# Nanobody substitutions against C-type lectin domain family 3 member A homolog

The target is the C-type lectin domain of the C-type lectin domain family 3 member A homolog from Xenopus laevis.

Target sequence: IHKKCYLSFEETKHFHEANEDCIAKGGTLAIPRDSEENNALRDYGKKSLHGSGEFWLGINDMVNEGKFVDVNGVAITYFNWERIPKGGKRKNCALLNQASQGKWVDEVCRSLKKYICE

Starting nanobody (VHH), numbered sequentially along the chain: QVQLQESGGGLVQAGGSLRLSCAASAATITFRWMGWYRQAPGKERAAAAAASITGQTWAADSVKGRFTISRDNAKNTVYLQMNSLKPEDTAVYYCAAIALDEDGTEYWGQGTQVTVSS

Here is the predicted structure of the unmutated complex.
């Protein structure tokens, strides 16, 4: 059941900087572990960030392309991709996309995006 | 130079099973993802399931638990085991493969029809 507390930030940051900010505040970028958590995070983000935008998830394959891990380096088993990720050396980070009702898209990790800490 | 050869489609009664296969003809190309999209009549093409080169898999919510994706990296082949088929699974199923290169080059099969009768 849902035991996570979220804090949202309108300021946009690169993936790494967003996660470092969350760490400084005692958490990490949000990591949905199942569909229930994904929906809760989606709904929180829709209210707190006032829109249909995108925000960082704590999920990437920067170290080993095609192996998605959370920000602690642990391989994940839950995925909610909108499309098969194209990836490549530049699109290694995951966003939650409100326009697709909370599906995930890959993005260049140095893009500036809003974020949610958990 | 890359060709994706799909097989295994056809007509099946509701509740039945089909197994789709897709083999890529370019043995020298490494694919970050191999998977399947489907396009039902009057609908947009949507991702159904995919397998990464490292063995991670995902499936769309509408088929989760009923479709199982697997991949043989040595043969550059992806399989979709479709069980408990429903009339709404009727669609053209397209194999897709995403190269492990800087741009995430997408390759597509020609599609194979799956028709589920009630």

Every structure and binding effect described here is a computed prediction, and none is a measurement.

## L100Q/E106W

The CDR3 pair L100Q/E106W is predicted to bind far worse than the starting design. In the starting complex, binder L100 rests against target E65, while binder E106 only grazes target K86. The variant has no reliable docked arrangement, so its contacts cannot be assessed. It makes one side chain polar and replaces an acid with a bulky aromatic, and the two effects cannot be separated. The starting design remains the running best.

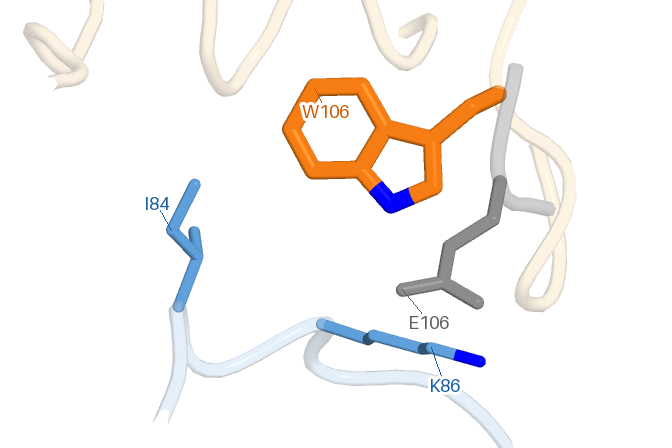
E106W near target I84 and K86, with the old side chain in gray, the new one in orange and target residues in blue. Each close-up shows one of several predicted models, with close polar atoms joined by dashes; the description keeps to bonds found in a majority of the models.

## T54V/W58F

In CDR2, T54V/W58F is predicted to be neutral. Binder T54 hydrogen-bonds to the backbone of target G66 and lies against G66 and K67. Valine has a similar shape but no hydroxyl, and it keeps only the K67 contact.

Binder W58 covers target F79, W81, R83 and I84. The smaller phenylalanine retains the hydrophobic partners and gives up R83, which the binder's framework residue Y37 now touches. Preserving the hydrophobic packing may be why the pair is tolerated. Neither substitution is carried forward.

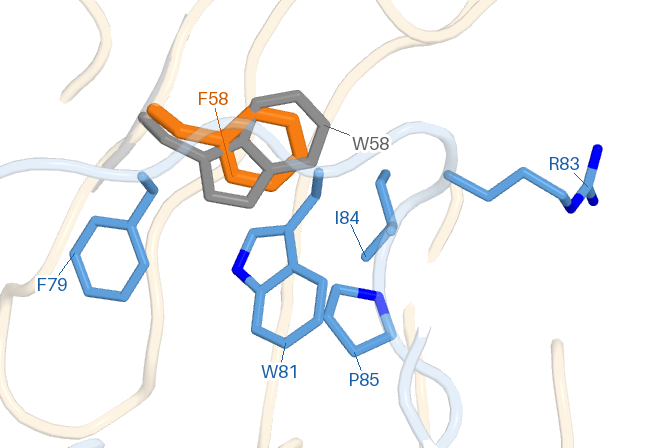
W58F with target F79, W81, R83, I84 and P85.

## E106M

On its own, E106M in CDR3 is predicted to be strongly deleterious. The binder's glutamate makes only marginal contact with target K86, yet with methionine in its place the complex cannot be modelled with confidence. So slight a contact does not explain the size of the effect. Both methionine and the earlier tryptophan remove a negative charge, which may matter for attraction to this basic target loop or for the shape of CDR3. The running best keeps E106.

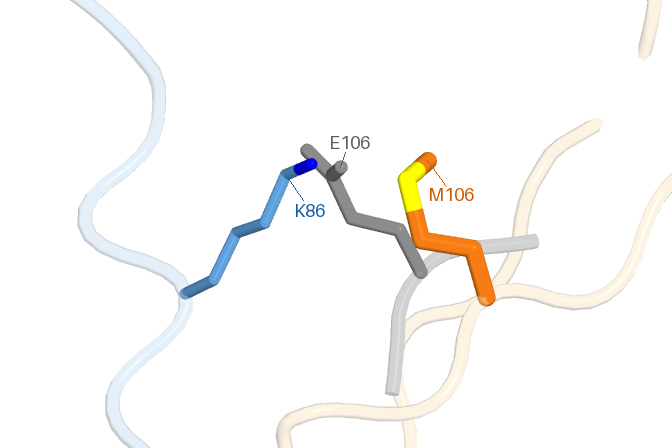
E106M beside target K86.

## G104Y

G104Y, also in CDR3, underperforms in silico by a wide margin. Binder G104 just brushes target K86, whereas tyrosine hydrogen-bonds to target E65 and lies over G87 and G88. These gains come with losses elsewhere: binder R32 no longer packs against target G87, and binder L100 leaves target E65.

A plausible reading is that a side chain here intrudes on its neighbours or restricts a backbone that needs glycine's flexibility. The substitution is dropped.

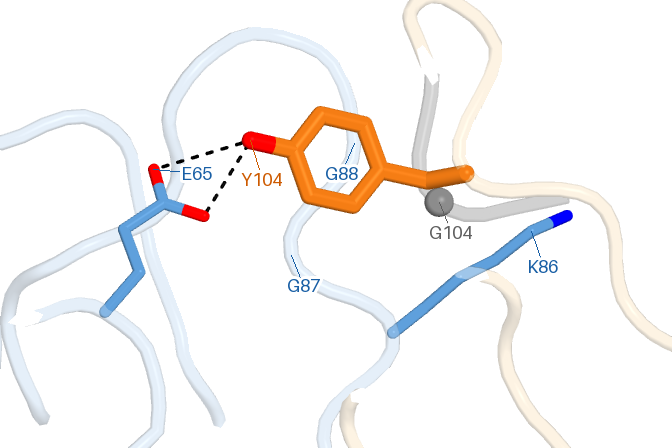
G104Y with target E65, K86, G87 and G88.

## T54R

The CDR2 substitution T54R is predicted to bind better. Threonine's hydrogen bond to the backbone of target G66 disappears, but arginine still lies along G66 and K67, and it extends to target N64 for both packing and a hydrogen bond. Binder Y37 also gains contact with target R83, while binder L100 loses target E65.

Arginine's long chain and polar tip are chemically suited to an exposed loop, although these contact changes alone do not establish the cause of the gain. This variant becomes the running best.

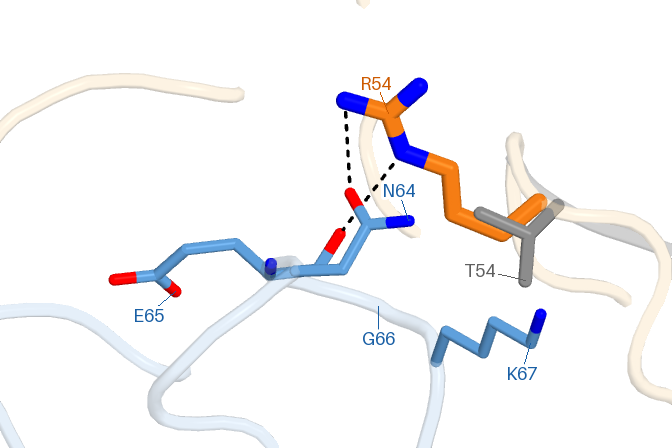
T54R along target N64, E65, G66 and K67.

## I98L/D101P

Combining I98L/D101P in CDR3 is predicted to be highly deleterious. In the running best, binder I98 sits against target K86 and binder D101 lightly touches target G88. The variant yields no dependable model of the complex.

Leucine moves the side-chain branch away from the backbone, while proline removes a charge and a backbone NH and stiffens the chain. Either could reshape CDR3, and the pair does not show which is responsible. Both are discarded.

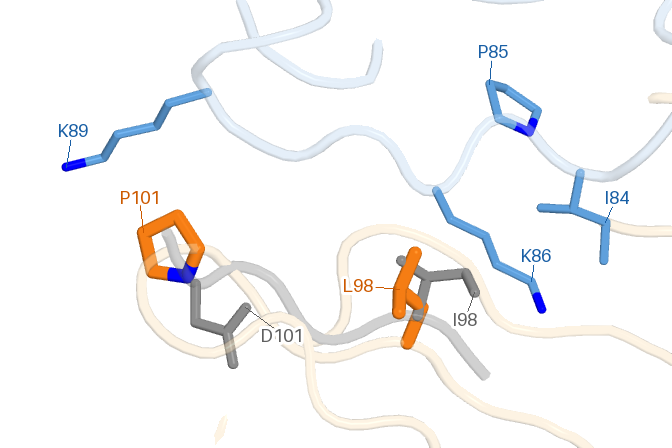
I98L/D101P near target I84, P85, K86 and K89.

## R54K/W58F

R54K/W58F in CDR2 underperforms the running best in silico. Lysine reproduces arginine's contacts, hydrogen-bonding to target N64 and packing along N64, G66 and K67. Binder F58 again keeps target F79, W81 and I84 but loses R83.

The smaller ring is the visible difference, but W58F was also part of a neutral pair, so the contacts do not settle the cause. Keeping a positive charge and the N64 bond is not enough to preserve the prediction in this combination. R54 and W58 stay.

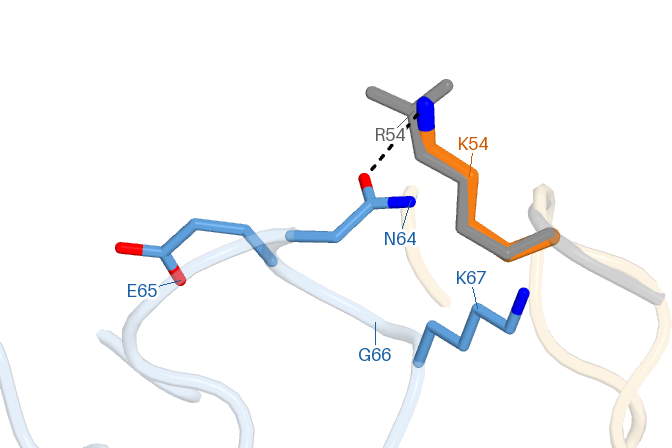
R54K with target N64, E65, G66 and K67.

## R32K/T57G

R32K/T57G, spanning CDR1 and CDR2, is predicted to be beneficial. Binder R32 forms a salt bridge with target E65, hydrogen-bonds to the backbone of K86 and G87, and packs against G87. Lysine keeps the salt bridge and the K86 bond but releases G87. Binder position 57 only skims target F79, whether it is threonine or glycine, and binder L100 regains its contact with target E65.

The slimmer lysine may fit more easily between the target's loops, or glycine may let CDR2 relax. Neither substitution is isolated, and both enter the new running best.

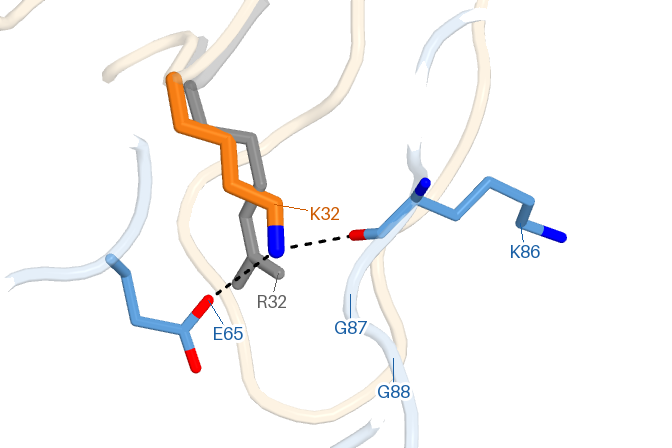
R32K with target E65, K86, G87 and G88.

## W33Y/E102D

Predicted binding is essentially unchanged by W33Y/E102D. In CDR1, binder W33 spans target F68, I84 and P85, and the smaller tyrosine reaches only I84 and P85. In CDR3, binder E102 has a backbone-to-backbone hydrogen bond with target K89. With aspartate that bond moves to target R90, which also provides packing and a salt bridge. Binder K32 additionally packs against target E65.

Lost aromatic coverage and the new charge pair may offset each other, or both may matter little. The running best is unchanged.

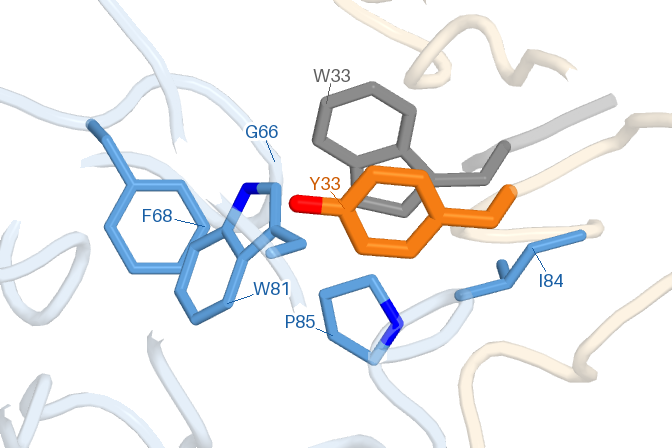
W33Y with target G66, F68, W81, I84 and P85.

## K32R/R54N

The variant K32R/R54N is predicted to bind worse. Arginine at binder position 32 recovers its packing and backbone hydrogen bond with target G87 while keeping the E65 salt bridge and the K86 bond. In this running best, binder R54 lies along target N64, G66 and K67 and hydrogen-bonds to the backbone of E65. Asparagine keeps that bond but packs only against K67.

The restored G87 contacts bring no net benefit, although the cost could come from either position. K32 and R54 are retained.

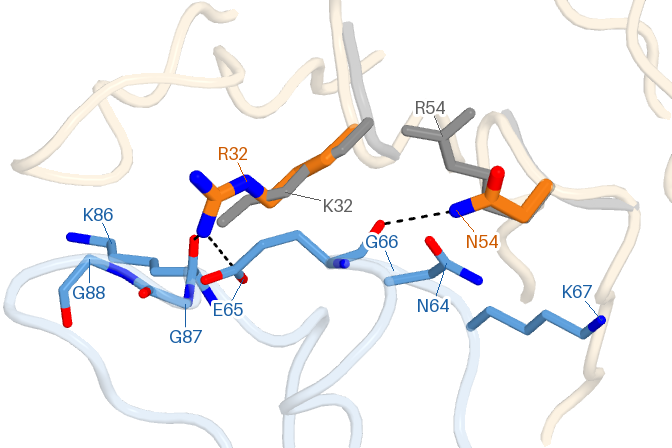
K32R/R54N with target N64, E65, G66, K67, K86, G87 and G88.

## S52H/D103S

A large drop in predicted binding follows S52H/D103S. In CDR2, binder S52 sits against target G66 and hydrogen-bonds to its backbone. Histidine touches E65 and G66 but loses the bond. In CDR3, binder D103 has faint contacts with target K86, G88 and K89, and serine makes no consistent contact.

The neighbours shift too. Binder R54 comes off target G66 and K67, binder W33 and Q56 move onto G66, and W33 trades packing on target P85 for a bond to its backbone. Histidine may be too large for this spot, though losing an acid beside the target's lysines could also contribute. Neither change is kept.

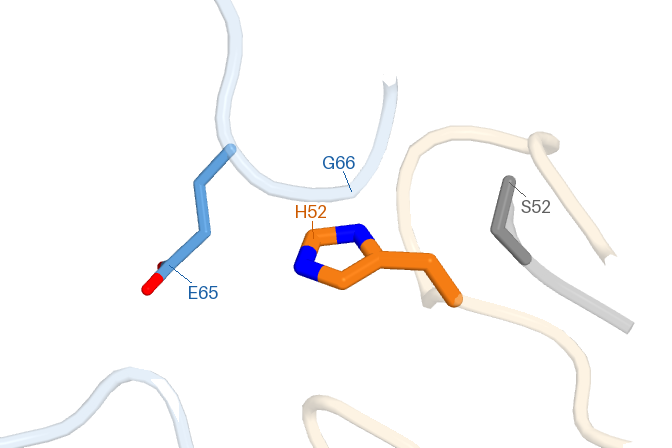
S52H next to target E65 and G66.

## Q56L

The single CDR2 substitution Q56L is predicted to bind much worse. Binder Q56 packs against target K67, F68 and F79 and hydrogen-bonds to the backbone of F68 and I76. Leucine cannot make those side-chain bonds and retains only the K67 contact. Binder R54 also loses target G66 and K67, and binder W58 loses target R83, while binder K32 gains packing against target E65.

Despite the aromatic surroundings, a hydrophobic side chain is a poor fit. The glutamine amide probably anchors CDR2 by satisfying the target's exposed backbone groups. Q56 stays.

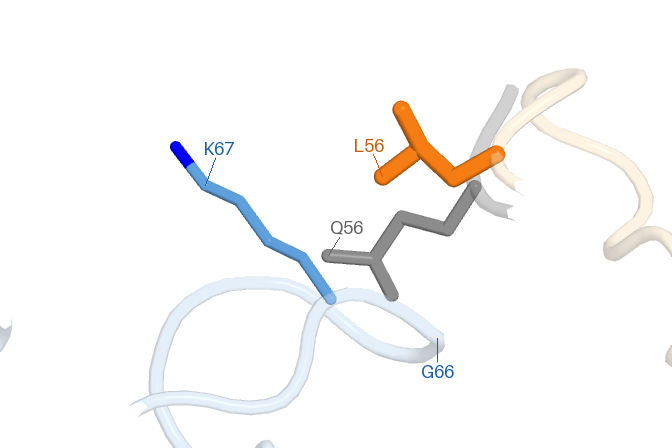
Q56L with target G66 and K67, showing the old binder laid onto the new pose.

## R54V/G104A

In silico, R54V/G104A severely underperforms the running best. Valine at binder position 54 keeps target K67 but gives up N64, G66 and the bond to the E65 backbone. Binder G104 is only in glancing contact with target K86 and G88, whereas alanine presses against K86 and G87. In CDR2, binder I53 gains target G66, S52 stops packing against it, and Q56 loses target K67.

As with G104Y, a side chain at position 104 adds local contact while the prediction deteriorates, though this pair alone cannot assign the cause. It is not carried forward.

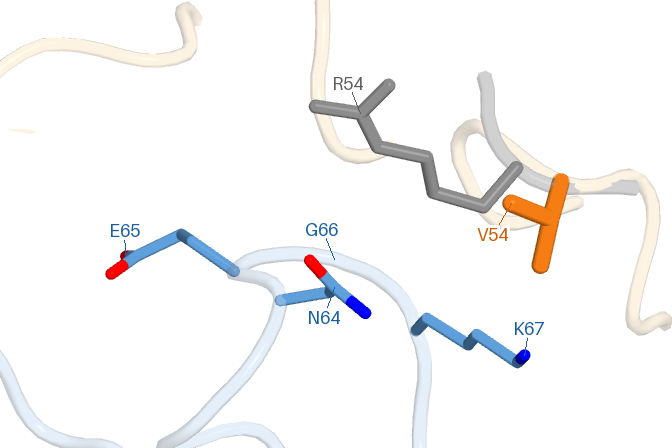
R54V, from the R54V/G104A variant, with target N64, E65, G66 and K67.

## R54V

Taken alone, R54V is predicted to be neutral. Valine again touches only target K67, but binder I53 picks up target G66 and binder W33 gains target W81, which may compensate.

Reaching target N64 is therefore not essential in this background. The result also points to G104A, alone or together with valine, as the source of the preceding loss, consistent with a need for glycine at position 104. The running best keeps R54.

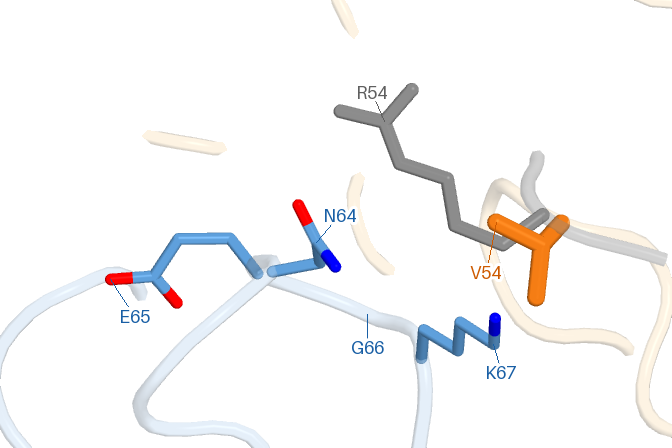
R54V as a single substitution, with target N64, E65, G66 and K67.

## I98V/E102R

The CDR3 variant I98V/E102R outperforms the running best in silico. Valine at binder position 98 preserves isoleucine's contact with target K86 and its branching next to the backbone. Binder R102 keeps glutamate's backbone-to-backbone hydrogen bond with target K89, adds one with R90, and packs against R90.

This brings like charges close together, but arginines can stack, and the extended backbone pairing may outweigh the repulsion. The smaller valine could also help the loop settle, so neither substitution can take sole credit. Both join the running best.

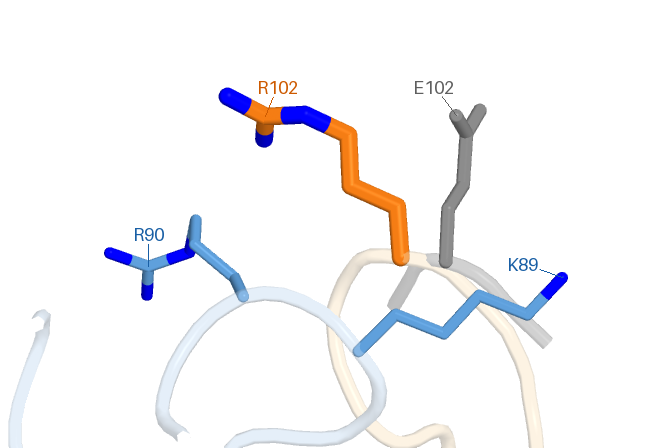
E102R with target K89 and R90.

## R54N

As a single substitution in CDR2, R54N is predicted to be deleterious. Binder R54 here hydrogen-bonds to target N64 and lies along N64, G66 and K67. Asparagine bonds to the backbone of target E65 and packs only against K67. Farther away, binder R102 loses its packing against target R90.

Shorter reach is an incomplete explanation, since valine was tolerated in the previous background. Asparagine shows none of valine's compensating contacts through neighbouring residues, which may account for the difference. R54 stays.

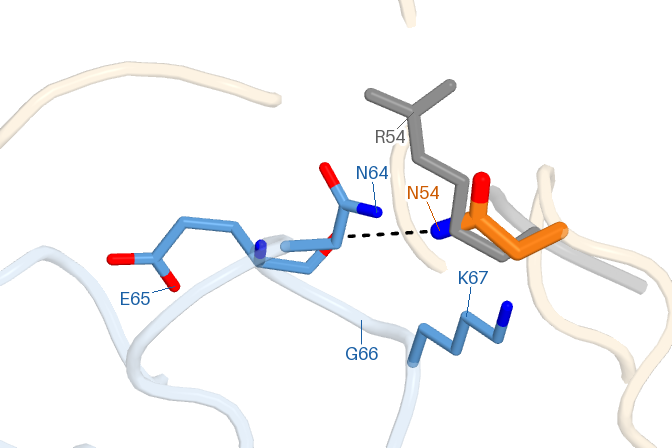
R54N with target N64, E65, G66 and K67.

## K32R/R54V

Predicted binding worsens with K32R/R54V. In the running best, binder K32 forms salt bridges with target D61 and E65, packs against G66 and G88, and hydrogen-bonds to the G88 backbone. Arginine keeps D61 but loses E65, turning toward target G87 and the backbone of K91.

Binder V54 again retains only target K67. Binder W33 gains target W81, I53 gains G66, and S52 shifts from G66 to F68, while binder Q56 loses target K67 and L100 loses K89. Because R54V alone was neutral earlier, K32R is the likelier cause, but the background has since changed. The variant is set aside.

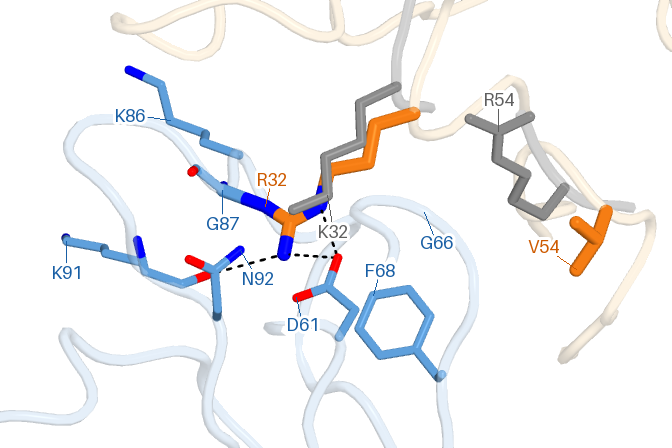
K32R/R54V with target D61, G66, F68, K86, G87, K91 and N92.

## The overall best design

The overall best carries R32K/T54R/T57G/I98V/E102R. It is predicted to bind far better than the starting design, and its interface is modelled with confidence.

Final sequence: QVQLQESGGGLVQAGGSLRLSCAASAATITFKWMGWYRQAPGKERAAAAAASIRGQGWAADSVKGRFTISRDNAKNTVYLQMNSLKPEDTAVYYCAAVALDRDGTEYWGQGTQVTVSS

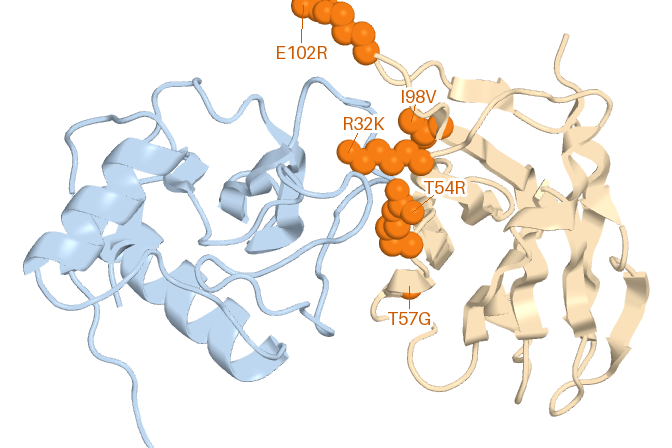
The whole final complex, with the target in pale blue, the binder in pale orange and side chains that differ from the start as orange spheres.

## What the predictions favor against this target

The predictions favor aromatic coverage of the hydrophobic patch formed by target F68, F79, W81, I84 and P85. Binder W33 and W58 supply it, supported at target I84 by binder Y37 and A50. Smaller aromatics at 33 or 58 appear only in pairs that are neutral or worse.

The target's exposed backbone calls for well-placed polar groups: a glutamine at binder position 56 for target F68 and I76, and a small hydroxyl at 52 for target G66. Position 32 favors a positive charge facing target D61 and E65, with lysine apparently preferable to arginine, although that exchange is never isolated. At 54, arginine is favored along target N64 to K67, valine is tolerated in one background, and asparagine is predicted to bind worse.

Along the target's basic K86 to R90 loop, the favored CDR3 has a branched hydrophobic residue at 98, leucine at 100, and backbone pairing through 101 and 102. Binder D103 forms a salt bridge with target R90, and the binder's framework D61 forms another with target K103.

The predictions argue against a hydrophobic replacement for binder Q56, any added bulk at G104, and loss of the acid at E106. Histidine at 52 and proline at 101 are also suspect, though each is seen only in a pair. In CDR3, a residue that hardly contacts the target can still be costly to change, and extra contacts do not guarantee better predicted binding.